Designing a small protein to bind a plant receptor kinase

The site on this target, a putative receptor protein-tyrosine kinase from fabids, poses a mixed chemical problem. A strand edge offers backbone hydrogen bonds, while beside it oily side chains lie among polar ones, and a binder has to shed water from the first kind without stranding the second. The structures and outcomes here are all model predictions, so experiments might show different effects on binding.

The target sequence: MTSLRKLNVGSNNLNSKIPSSLWGLTDILMLDLSSNAFIGDFPPDIGNLRELVILDLSRNQISSNIPTTISSLQNLQNLSLAHNKLNGPIPTSLGKMISLISLDLSQNMLTGAVPKSLESLVYLQNINFSYNRLQGEIPDGGPFKNCTAISFMHSGPLCGNLRLQVPPCGKNRMSMAKKI

The starting binder, 70 residues long: MLEIKIKKPNDVEIDFDDFKEDNPDKSDEEAKKILLKQLEPVVELFTGQALKVEFIKTDDGGQILRITKQ

Co-folded model of the target and the binder:
Amino acid sequence: MTSLRKLNVGSNNLNSKIPSSLWGLTDILMLDLSSNAFIGDFPPDIGNLRELVILDLSRNQISSNIPTTISSLQNLQNLSLAHNKLNGPIPTSLGKMISLISLDLSQNMLTGAVPKSLESLVYLQNINFSYNRLQGEIPDGGPFKNCTAISFMHSGPLCGNLRLQVPPCGKNRMSMAKKI
Amino acid sequence: MLEIKIKKPNDVEIDFDDFKEDNPDKSDEEAKKILLKQLEPVVELFTGQALKVEFIKTDDGGQILRITKQ
Repeated sequence: MTSLRKLNVGSNNLNSKIPSSLWGLTDILMLDLSSNAFIGDFPPDIGNLRELVILDLSRNQISSNIPTTISSLQNLQNLSLAHNKLNGPIPTSLGKMISLISLDLSQNMLTGAVPKSLESLVYLQNINFSYNRLQGEIPDGGPFKNCTAISFMHSGPLCGNLRLQVPPCGKNRMSMAKKI
Repeated sequence: MLEIKIKKPNDVEIDFDDFKEDNPDKSDEEAKKILLKQLEPVVELFTGQALKVEFIKTDDGGQILRITKQ
């Protein structure tokens, strides 16, 4: 039986919650829902789409945290969640998504640290965490060696390597709780 | 491989005869039901907007499934 492999409905003014039936498309390789007005939660059932290679949910109004089940997407190469209302931490489990080449989480309300676990992603070439509410030390190994300051601009009180145009990480005075 | 891109004002056409070849032990009506069931999540994405889904006979005696954003 022929299964739906690629779905692109980007730029269609869709404005409801993403229907749960979408997460039953277990053979899908490419899902582009970008540039709509989808609302509600980023559903944990995304982890059902084990074959996904490309997921673009950018430019919507999705407002939950990023579910840890996203790490089940072991074949995912391109992930964009940019330009949403995502909050909470970047899951450390993203470091298990070994196929990632491009990761764009920019222009959200993400908090907490840039996970050091992302250093293990040997194919990751493009990282964008700009325009968030992140804090703490930016990792300096693995794919972060190829980042520029643009990837972290306007992302909150980050510290790390001076080439990224952030302050160096200091003693206890660089912790989030110490500078009011 | 079934690929769908819906963008206004474009139509999407799916060759039903090609789909039927992948389902050779099904009647036309059974094969049409299977194809429409595959498309339910796509139609559901457009809840609250008009999405027209129709089978159309072609001049050579075949059929296509056309999806049109209204």

The binder's first strand pairs with the target's strand around Lys6 to Asn8, and its second helix covers a patch that includes the target's Pro19 and Leu22. Each trial starts from the running best and is compared with it.

What does asparagine do in place of Lys5? This lysine, in the binder's first strand, rests against the target's Asn8. Computed binding goes up, and the edit enters the running best. Asparagine touches the same residue, so the local contacts leave the gain unexplained.

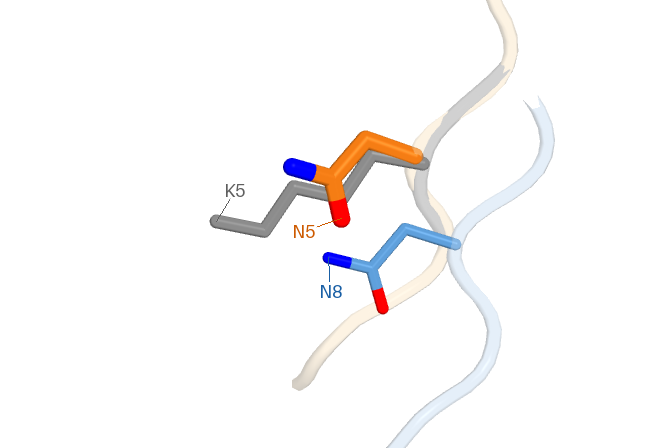
Asparagine in place of Lys5 beside the target's Asn8, with the old side chain gray, the new one orange and target residues blue. These views use one predicted model apiece and draw its polar contacts as dashes; the discussion ignores those that don't recur across predictions.

How does histidine fare in place of Lys8? The binder's lysine sits in a loop and only grazes the target's Asn13. Computed binding goes down, so lysine stays. Histidine just brushes the target's Asn12 instead, and contacts this faint offer no clear reason.

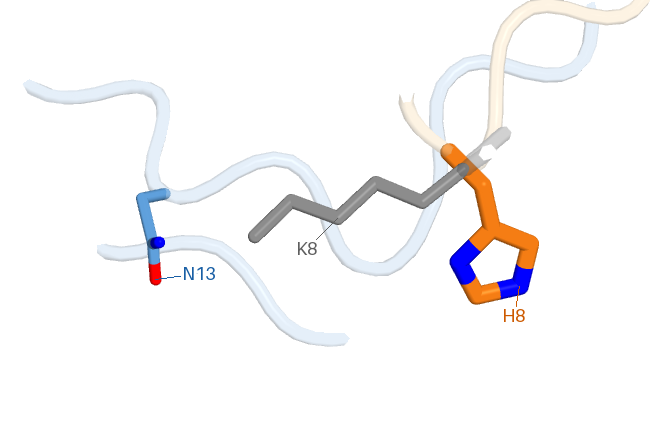
Histidine in place of Lys8, with the target's Asn13.

What follows from leucine in place of Glu44? From the binder's second helix, the glutamate lies against the target's Pro19 and hydrogen-bonds to its Ser21. Computed binding holds about level, and the edit is not kept. Leucine retains the proline contact without the hydrogen bond, suggesting that the bond is worth little or that oily contact makes up for it.

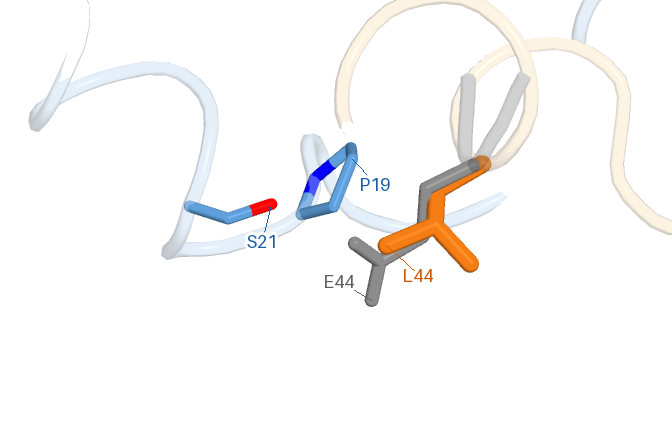
Leucine in place of Glu44, with the target's Pro19 and Ser21.

What about tyrosine in place of Met1, glutamine in place of Asn5 and tyrosine in place of Ile34? The binder's Met1 and Asn5 touch the target's Arg5 and Asn8 respectively, while Ile34, in the second helix, has no steady partner. Together the edits send computed binding down and are dropped. The first two keep their partners. Tyr34 hydrogen-bonds to the backbone of the target's Thr2 as the binder's Gln38 loses that bond, possibly a mere exchange, but no edit can be blamed alone.

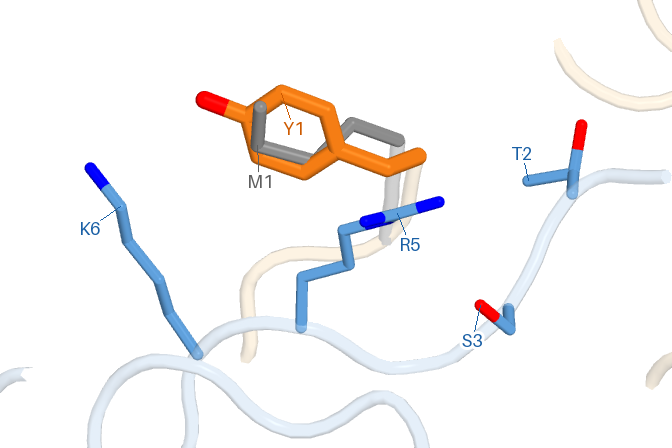
Tyrosine in place of Met1, with the target's Thr2, Ser3, Arg5 and Lys6.

How does the patch take methionine in place of Leu45? This second-helix leucine nestles among the target's Pro19, Leu22, Leu33 and Phe38. There is no real change in computed binding, and leucine remains. Methionine keeps those partners and also reaches the target's Leu14, so either oily chain seems to fill the space adequately.

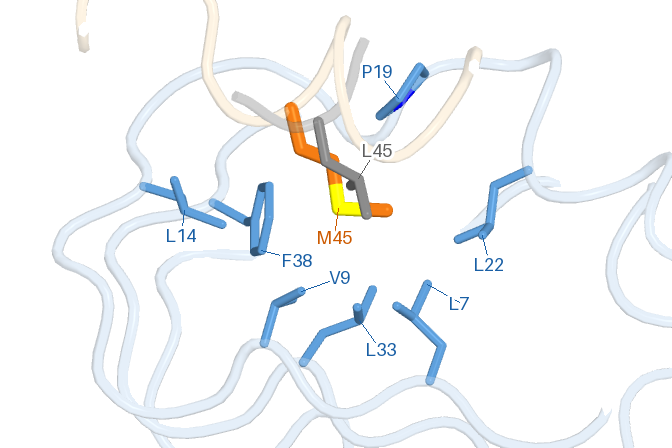
Methionine in place of Leu45, with the target's Leu7, Val9, Leu14, Pro19, Leu22, Leu33 and Phe38.

What happens with threonine in place of Ile4? The binder's isoleucine lies against the target's Leu4 and Leu7, and its backbone pairs with the target's Lys6 and Asn8. Down goes computed binding, and the edit is discarded. Threonine preserves the pairing and the Leu7 contact but misses Leu4. A shorter chain with a hydroxyl probably covers these leucines poorly.

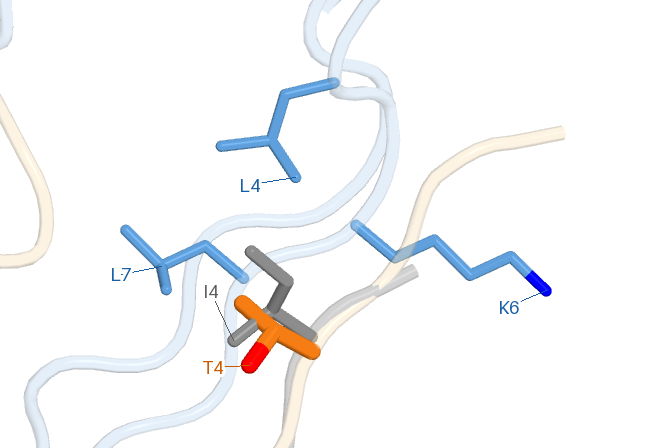
Threonine in place of Ile4, with the target's Leu4, Lys6 and Leu7.

What comes of tyrosine in place of Lys69? The lysine, on the binder's fourth strand, hydrogen-bonds to the target's Asn12. Computed binding goes up, making this the running best. Tyrosine lies against Asn12, and the binder's Gln49 now meets the target's Leu14, although the binder's Ile6 and Phe46 lose touch with the target's Val9 and Asn12 respectively. A flat ring may cover the asparagine's amide better than a flexible, charged chain.

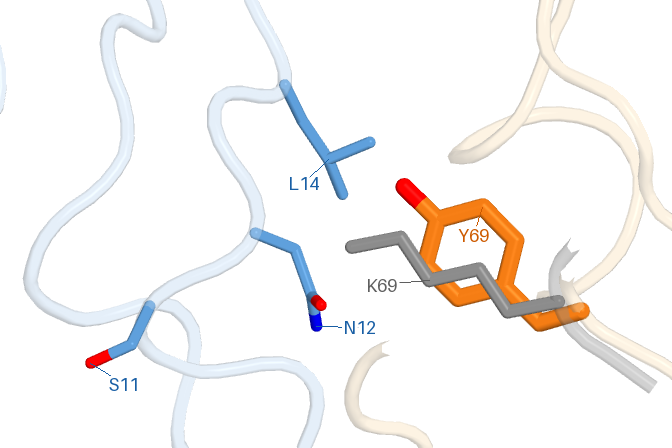
Tyrosine in place of Lys69, with the target's Ser11, Asn12 and Leu14.

And serine in place of Ile4? The binder's isoleucine still sits against the target's Leu4 and Leu7, within the paired strand. Computed binding goes down sharply, so isoleucine stays. No reliable bound arrangement emerges. Serine has even less oily surface than threonine, and the two results suggest that the strand needs a hydrophobic anchor here.

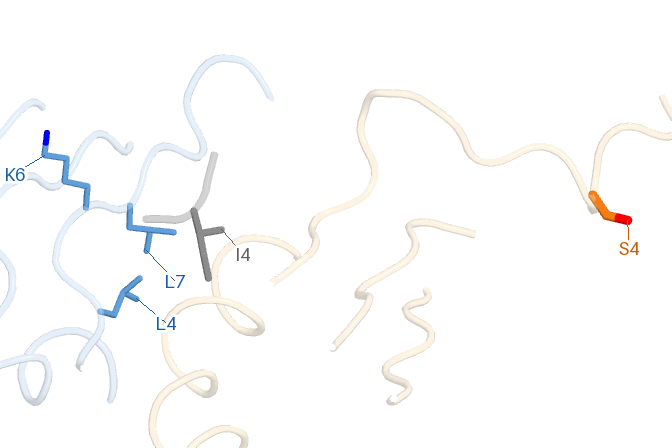
Serine in place of Ile4, laid onto the earlier design's pose, with the target's Leu4, Lys6 and Leu7.

How does the strand respond to valine in place of Ile4, proline in place of Asn5 and leucine in place of Ile6? Between them, these binder residues contact the target's Leu4, Lys6, Leu7, Asn8 and Asn12, in good part through backbone hydrogen bonds. The set takes computed binding far down and is abandoned. The complex cannot be placed with confidence. Proline, which lacks a backbone NH and often distorts strands, is a plausible cause, though it is not tested alone.

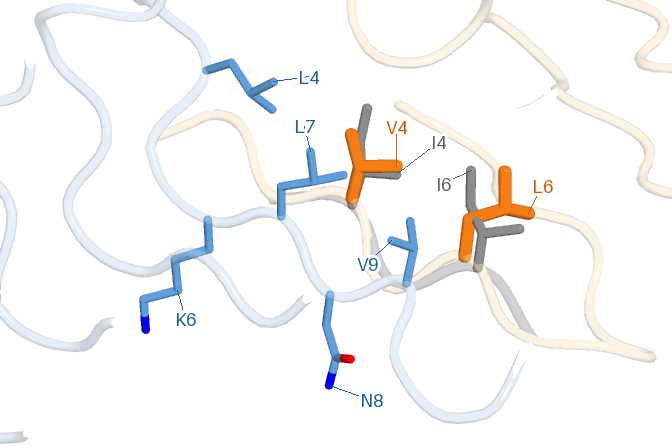
Valine in place of Ile4 and leucine in place of Ile6, with the target's Leu4, Lys6, Leu7, Asn8 and Val9.

What of asparagine in place of Met1, with tryptophan in place of both Gln38 and Phe46? The binder's Met1 now only skims the target's Thr2 and Arg5. In the second helix, Gln38 touches the target's Ser3 and bonds to its Leu4 backbone, while Phe46 covers its Val9 and Leu14. Computed binding goes down steeply, and none is kept. Asn1 bonds to Arg5 and both rings find contacts, but the bond to Leu4 disappears, as does a backbone bond from the binder's Leu2 to the target's Lys6. The bulky rings may disturb the fit, though the edits cannot be separated.

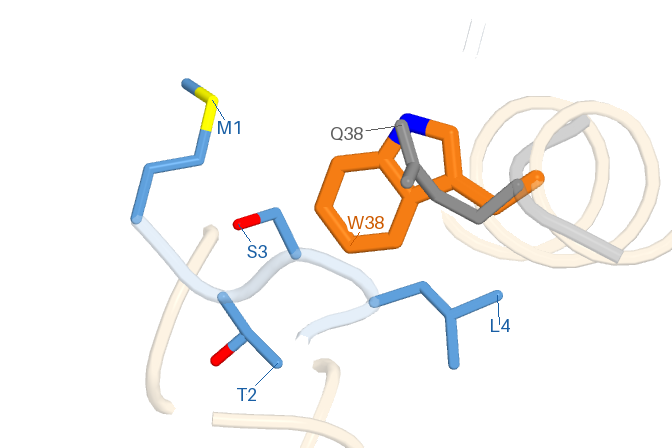
Tryptophan in place of Gln38, with the target's Met1, Thr2, Ser3 and Leu4.

What results from alanine in place of Glu3, tyrosine in place of Phe19 and glutamate in place of Tyr69? The binder's Glu3 forms a salt bridge with the target's Lys6, first-helix Phe19 touches the target's Thr2, and Tyr69 covers its Asn12. By a wide margin, computed binding goes down, and the running best stands. Tyr19 still meets Thr2, but alanine touches Lys6 without a charge to pair, and Glu69 has no steady contact. Either loss could contribute.

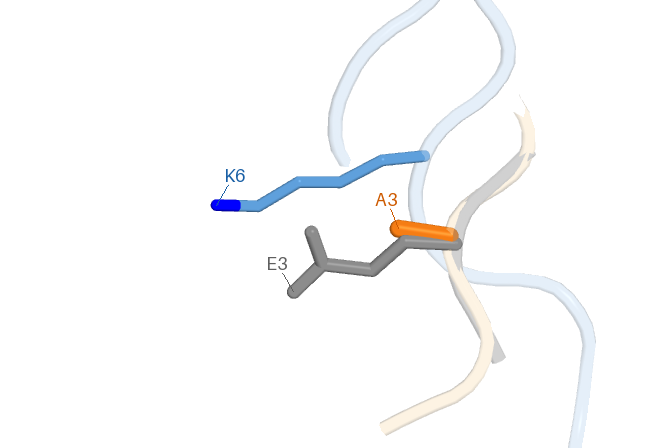
Alanine in place of Glu3, with the target's Lys6.

How do threonine in place of Leu2, methionine in place of Glu44 and tyrosine in place of Phe46 fare together? The binder's Leu2 rests on the target's Leu4 and pairs with the nearby backbone. Glu44 meets the target's Pro19 and Ser21, and Phe46 its Val9 and Leu14. Computed binding goes a long way down, and all three are left behind. With no dependable pose, the cause is uncertain, although two of the edits bring hydroxyls to oily surfaces.

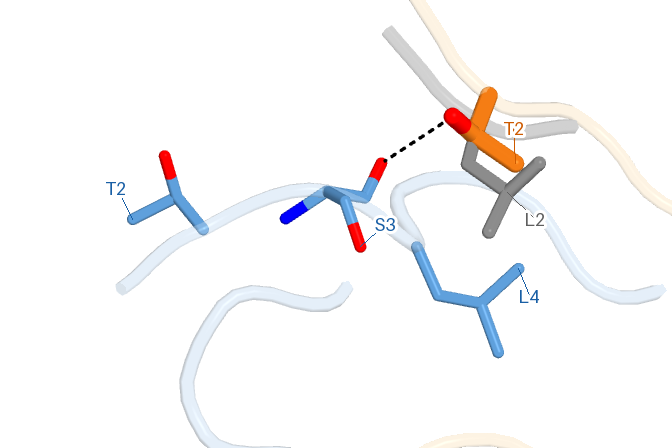
Threonine in place of Leu2, with the target's Thr2, Ser3 and Leu4.

What is the effect of leucine in place of Tyr69? The binder's ring lies against the target's Asn12. Computed binding goes down, so tyrosine is retained. Leucine hardly reaches Asn12, and the binder's Gln49 loses the target's Leu14. Oiliness alone seems insufficient here, and the tyrosine's reach, flat face or hydroxyl may matter.

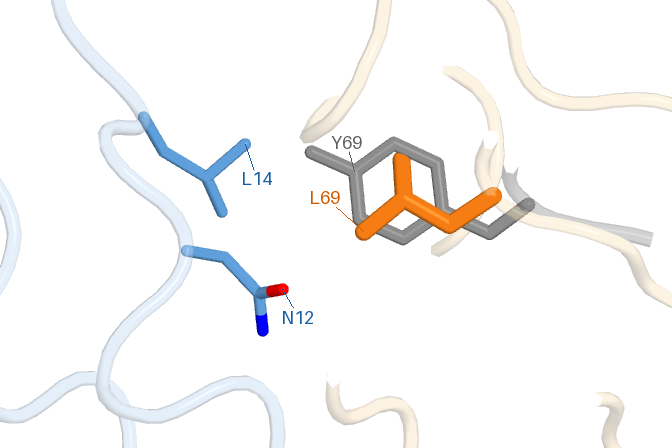
Leucine in place of Tyr69, with the target's Asn12 and Leu14.

With Tyr69 present, how does methionine do in place of Leu45? The binder's leucine still contacts the target's Pro19, Leu22, Leu33 and Phe38. Again computed binding is essentially unchanged, and the edit is passed over. Methionine meets the same partners, while the binder's Phe46 takes over from Tyr69 against the target's Asn12. The patch appears to accept both shapes.

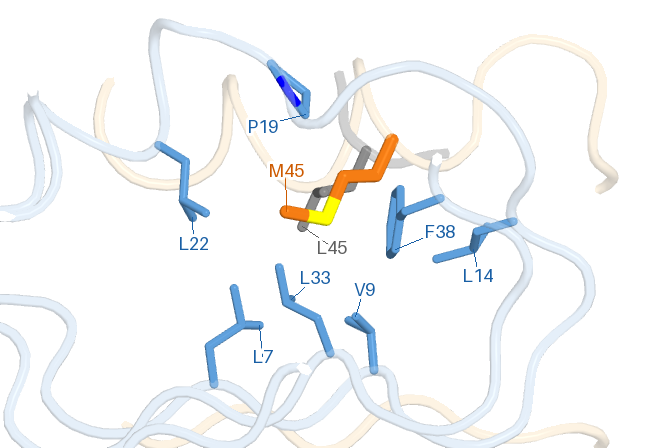
Methionine in place of Leu45, with the target's Leu7, Val9, Leu14, Pro19, Leu22, Leu33 and Phe38.

What about leucine in place of Ile4? The binder's isoleucine spans the target's Leu4 and Leu7. Computed binding stays about where it is, and isoleucine carries on. Leucine keeps the backbone pairing and the Leu4 contact but gives up Leu7. Seen beside threonine and serine, this suggests that oily bulk counts for more than exact branching.

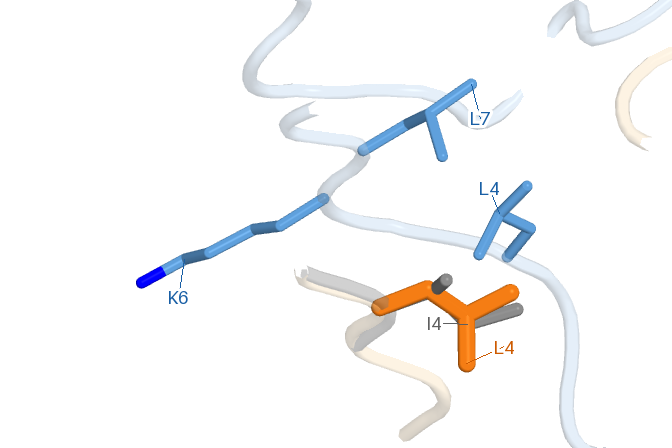
Leucine in place of Ile4, with the target's Leu4, Lys6 and Leu7.

What does glutamate do in place of Asp22? This aspartate, in the binder's first helix, touches and hydrogen-bonds to the target's Thr2. The edit leaves computed binding much the same and is not adopted. Glutamate keeps the bond without the close packing, so either acid seems to serve.

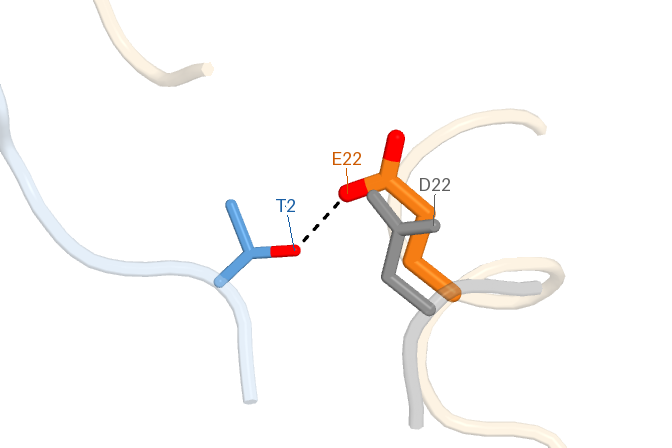
Glutamate in place of Asp22, with the target's Thr2.

How does leucine fare in place of Phe46? The binder's phenylalanine covers the target's Val9 and Leu14. Computed binding goes down heavily, and the ring stays. Leucine reaches only Leu14, and the binder's neighboring Leu45 loses the target's Leu22 and Leu33. The ring probably both fills space and helps seat the helix.

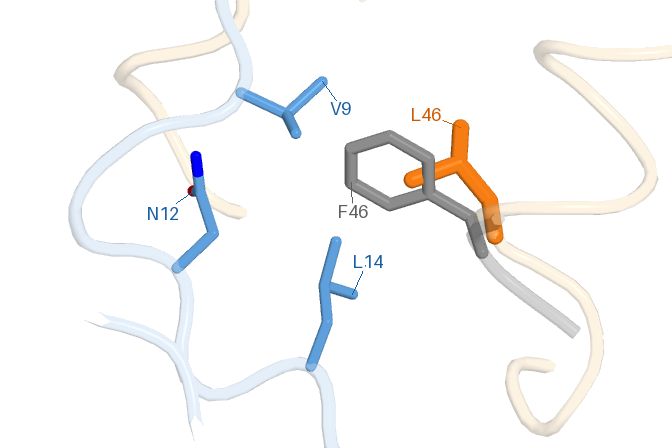
Leucine in place of Phe46, with the target's Val9, Asn12 and Leu14.

What happens with serine in place of Met1, methionine in place of Leu2 and glycine in place of Pro9? The binder's Met1 brushes the target's Thr2 and Arg5, Leu2 pairs with the target's backbone and rests on its Leu4, and second-strand Pro9 has no steady contact. Computed binding goes up substantially, and all three join the running best. Ser1 settles against Arg5, Met2 keeps its predecessor's contacts and adds packing on the target's Ser3, and the binder's Ile6 regains the target's Val9. Gly9 stays out of steady contact but might let the strand relax. The credit belongs to the set as a whole.

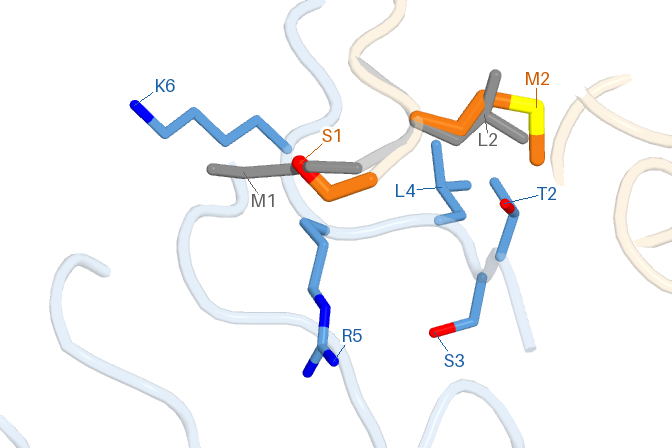
Methionine in place of Leu2 and serine in place of Met1, with the target's Thr2, Ser3, Leu4, Arg5 and Lys6.

That design is the best overall, with computed binding far above the start and a confidently predicted interface. It carries Ser1, Met2, Asn5, Gly9 and Tyr69.

Its sequence: SMEINIKKGNDVEIDFDDFKEDNPDKSDEEAKKILLKQLEPVVELFTGQALKVEFIKTDDGGQILRITYQ

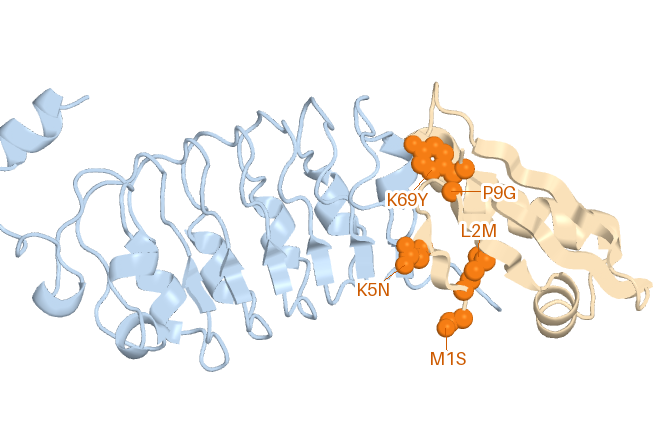
The whole final complex, with the target pale blue, the binder pale orange and the side chains that differ from the start as orange spheres.

So what does this target want from a binder? The predictions favor a regular first strand, paired with the target's backbone through binder positions 2, 4 and 6, with isoleucine or leucine at 4 against the target's Leu4. They favor leucine or methionine at 45 in the oily patch, phenylalanine at 46 over the target's Val9 and Leu14, and tyrosine at 69 against its Asn12. Asparagine is preferred to lysine at 5, and lysine to histidine at 8, while 22 accepts either acid and 44 glutamate or leucine. Ser1, Met2 and Gly9 are supported only as a group. The predictions argue against small polar residues at 4 and leucine at 46 or 69. Less certainly, since the evidence comes from combined edits, they discourage proline in the paired strand, tryptophans at 38 and 46, and giving up Glu3's salt bridge to the target's Lys6.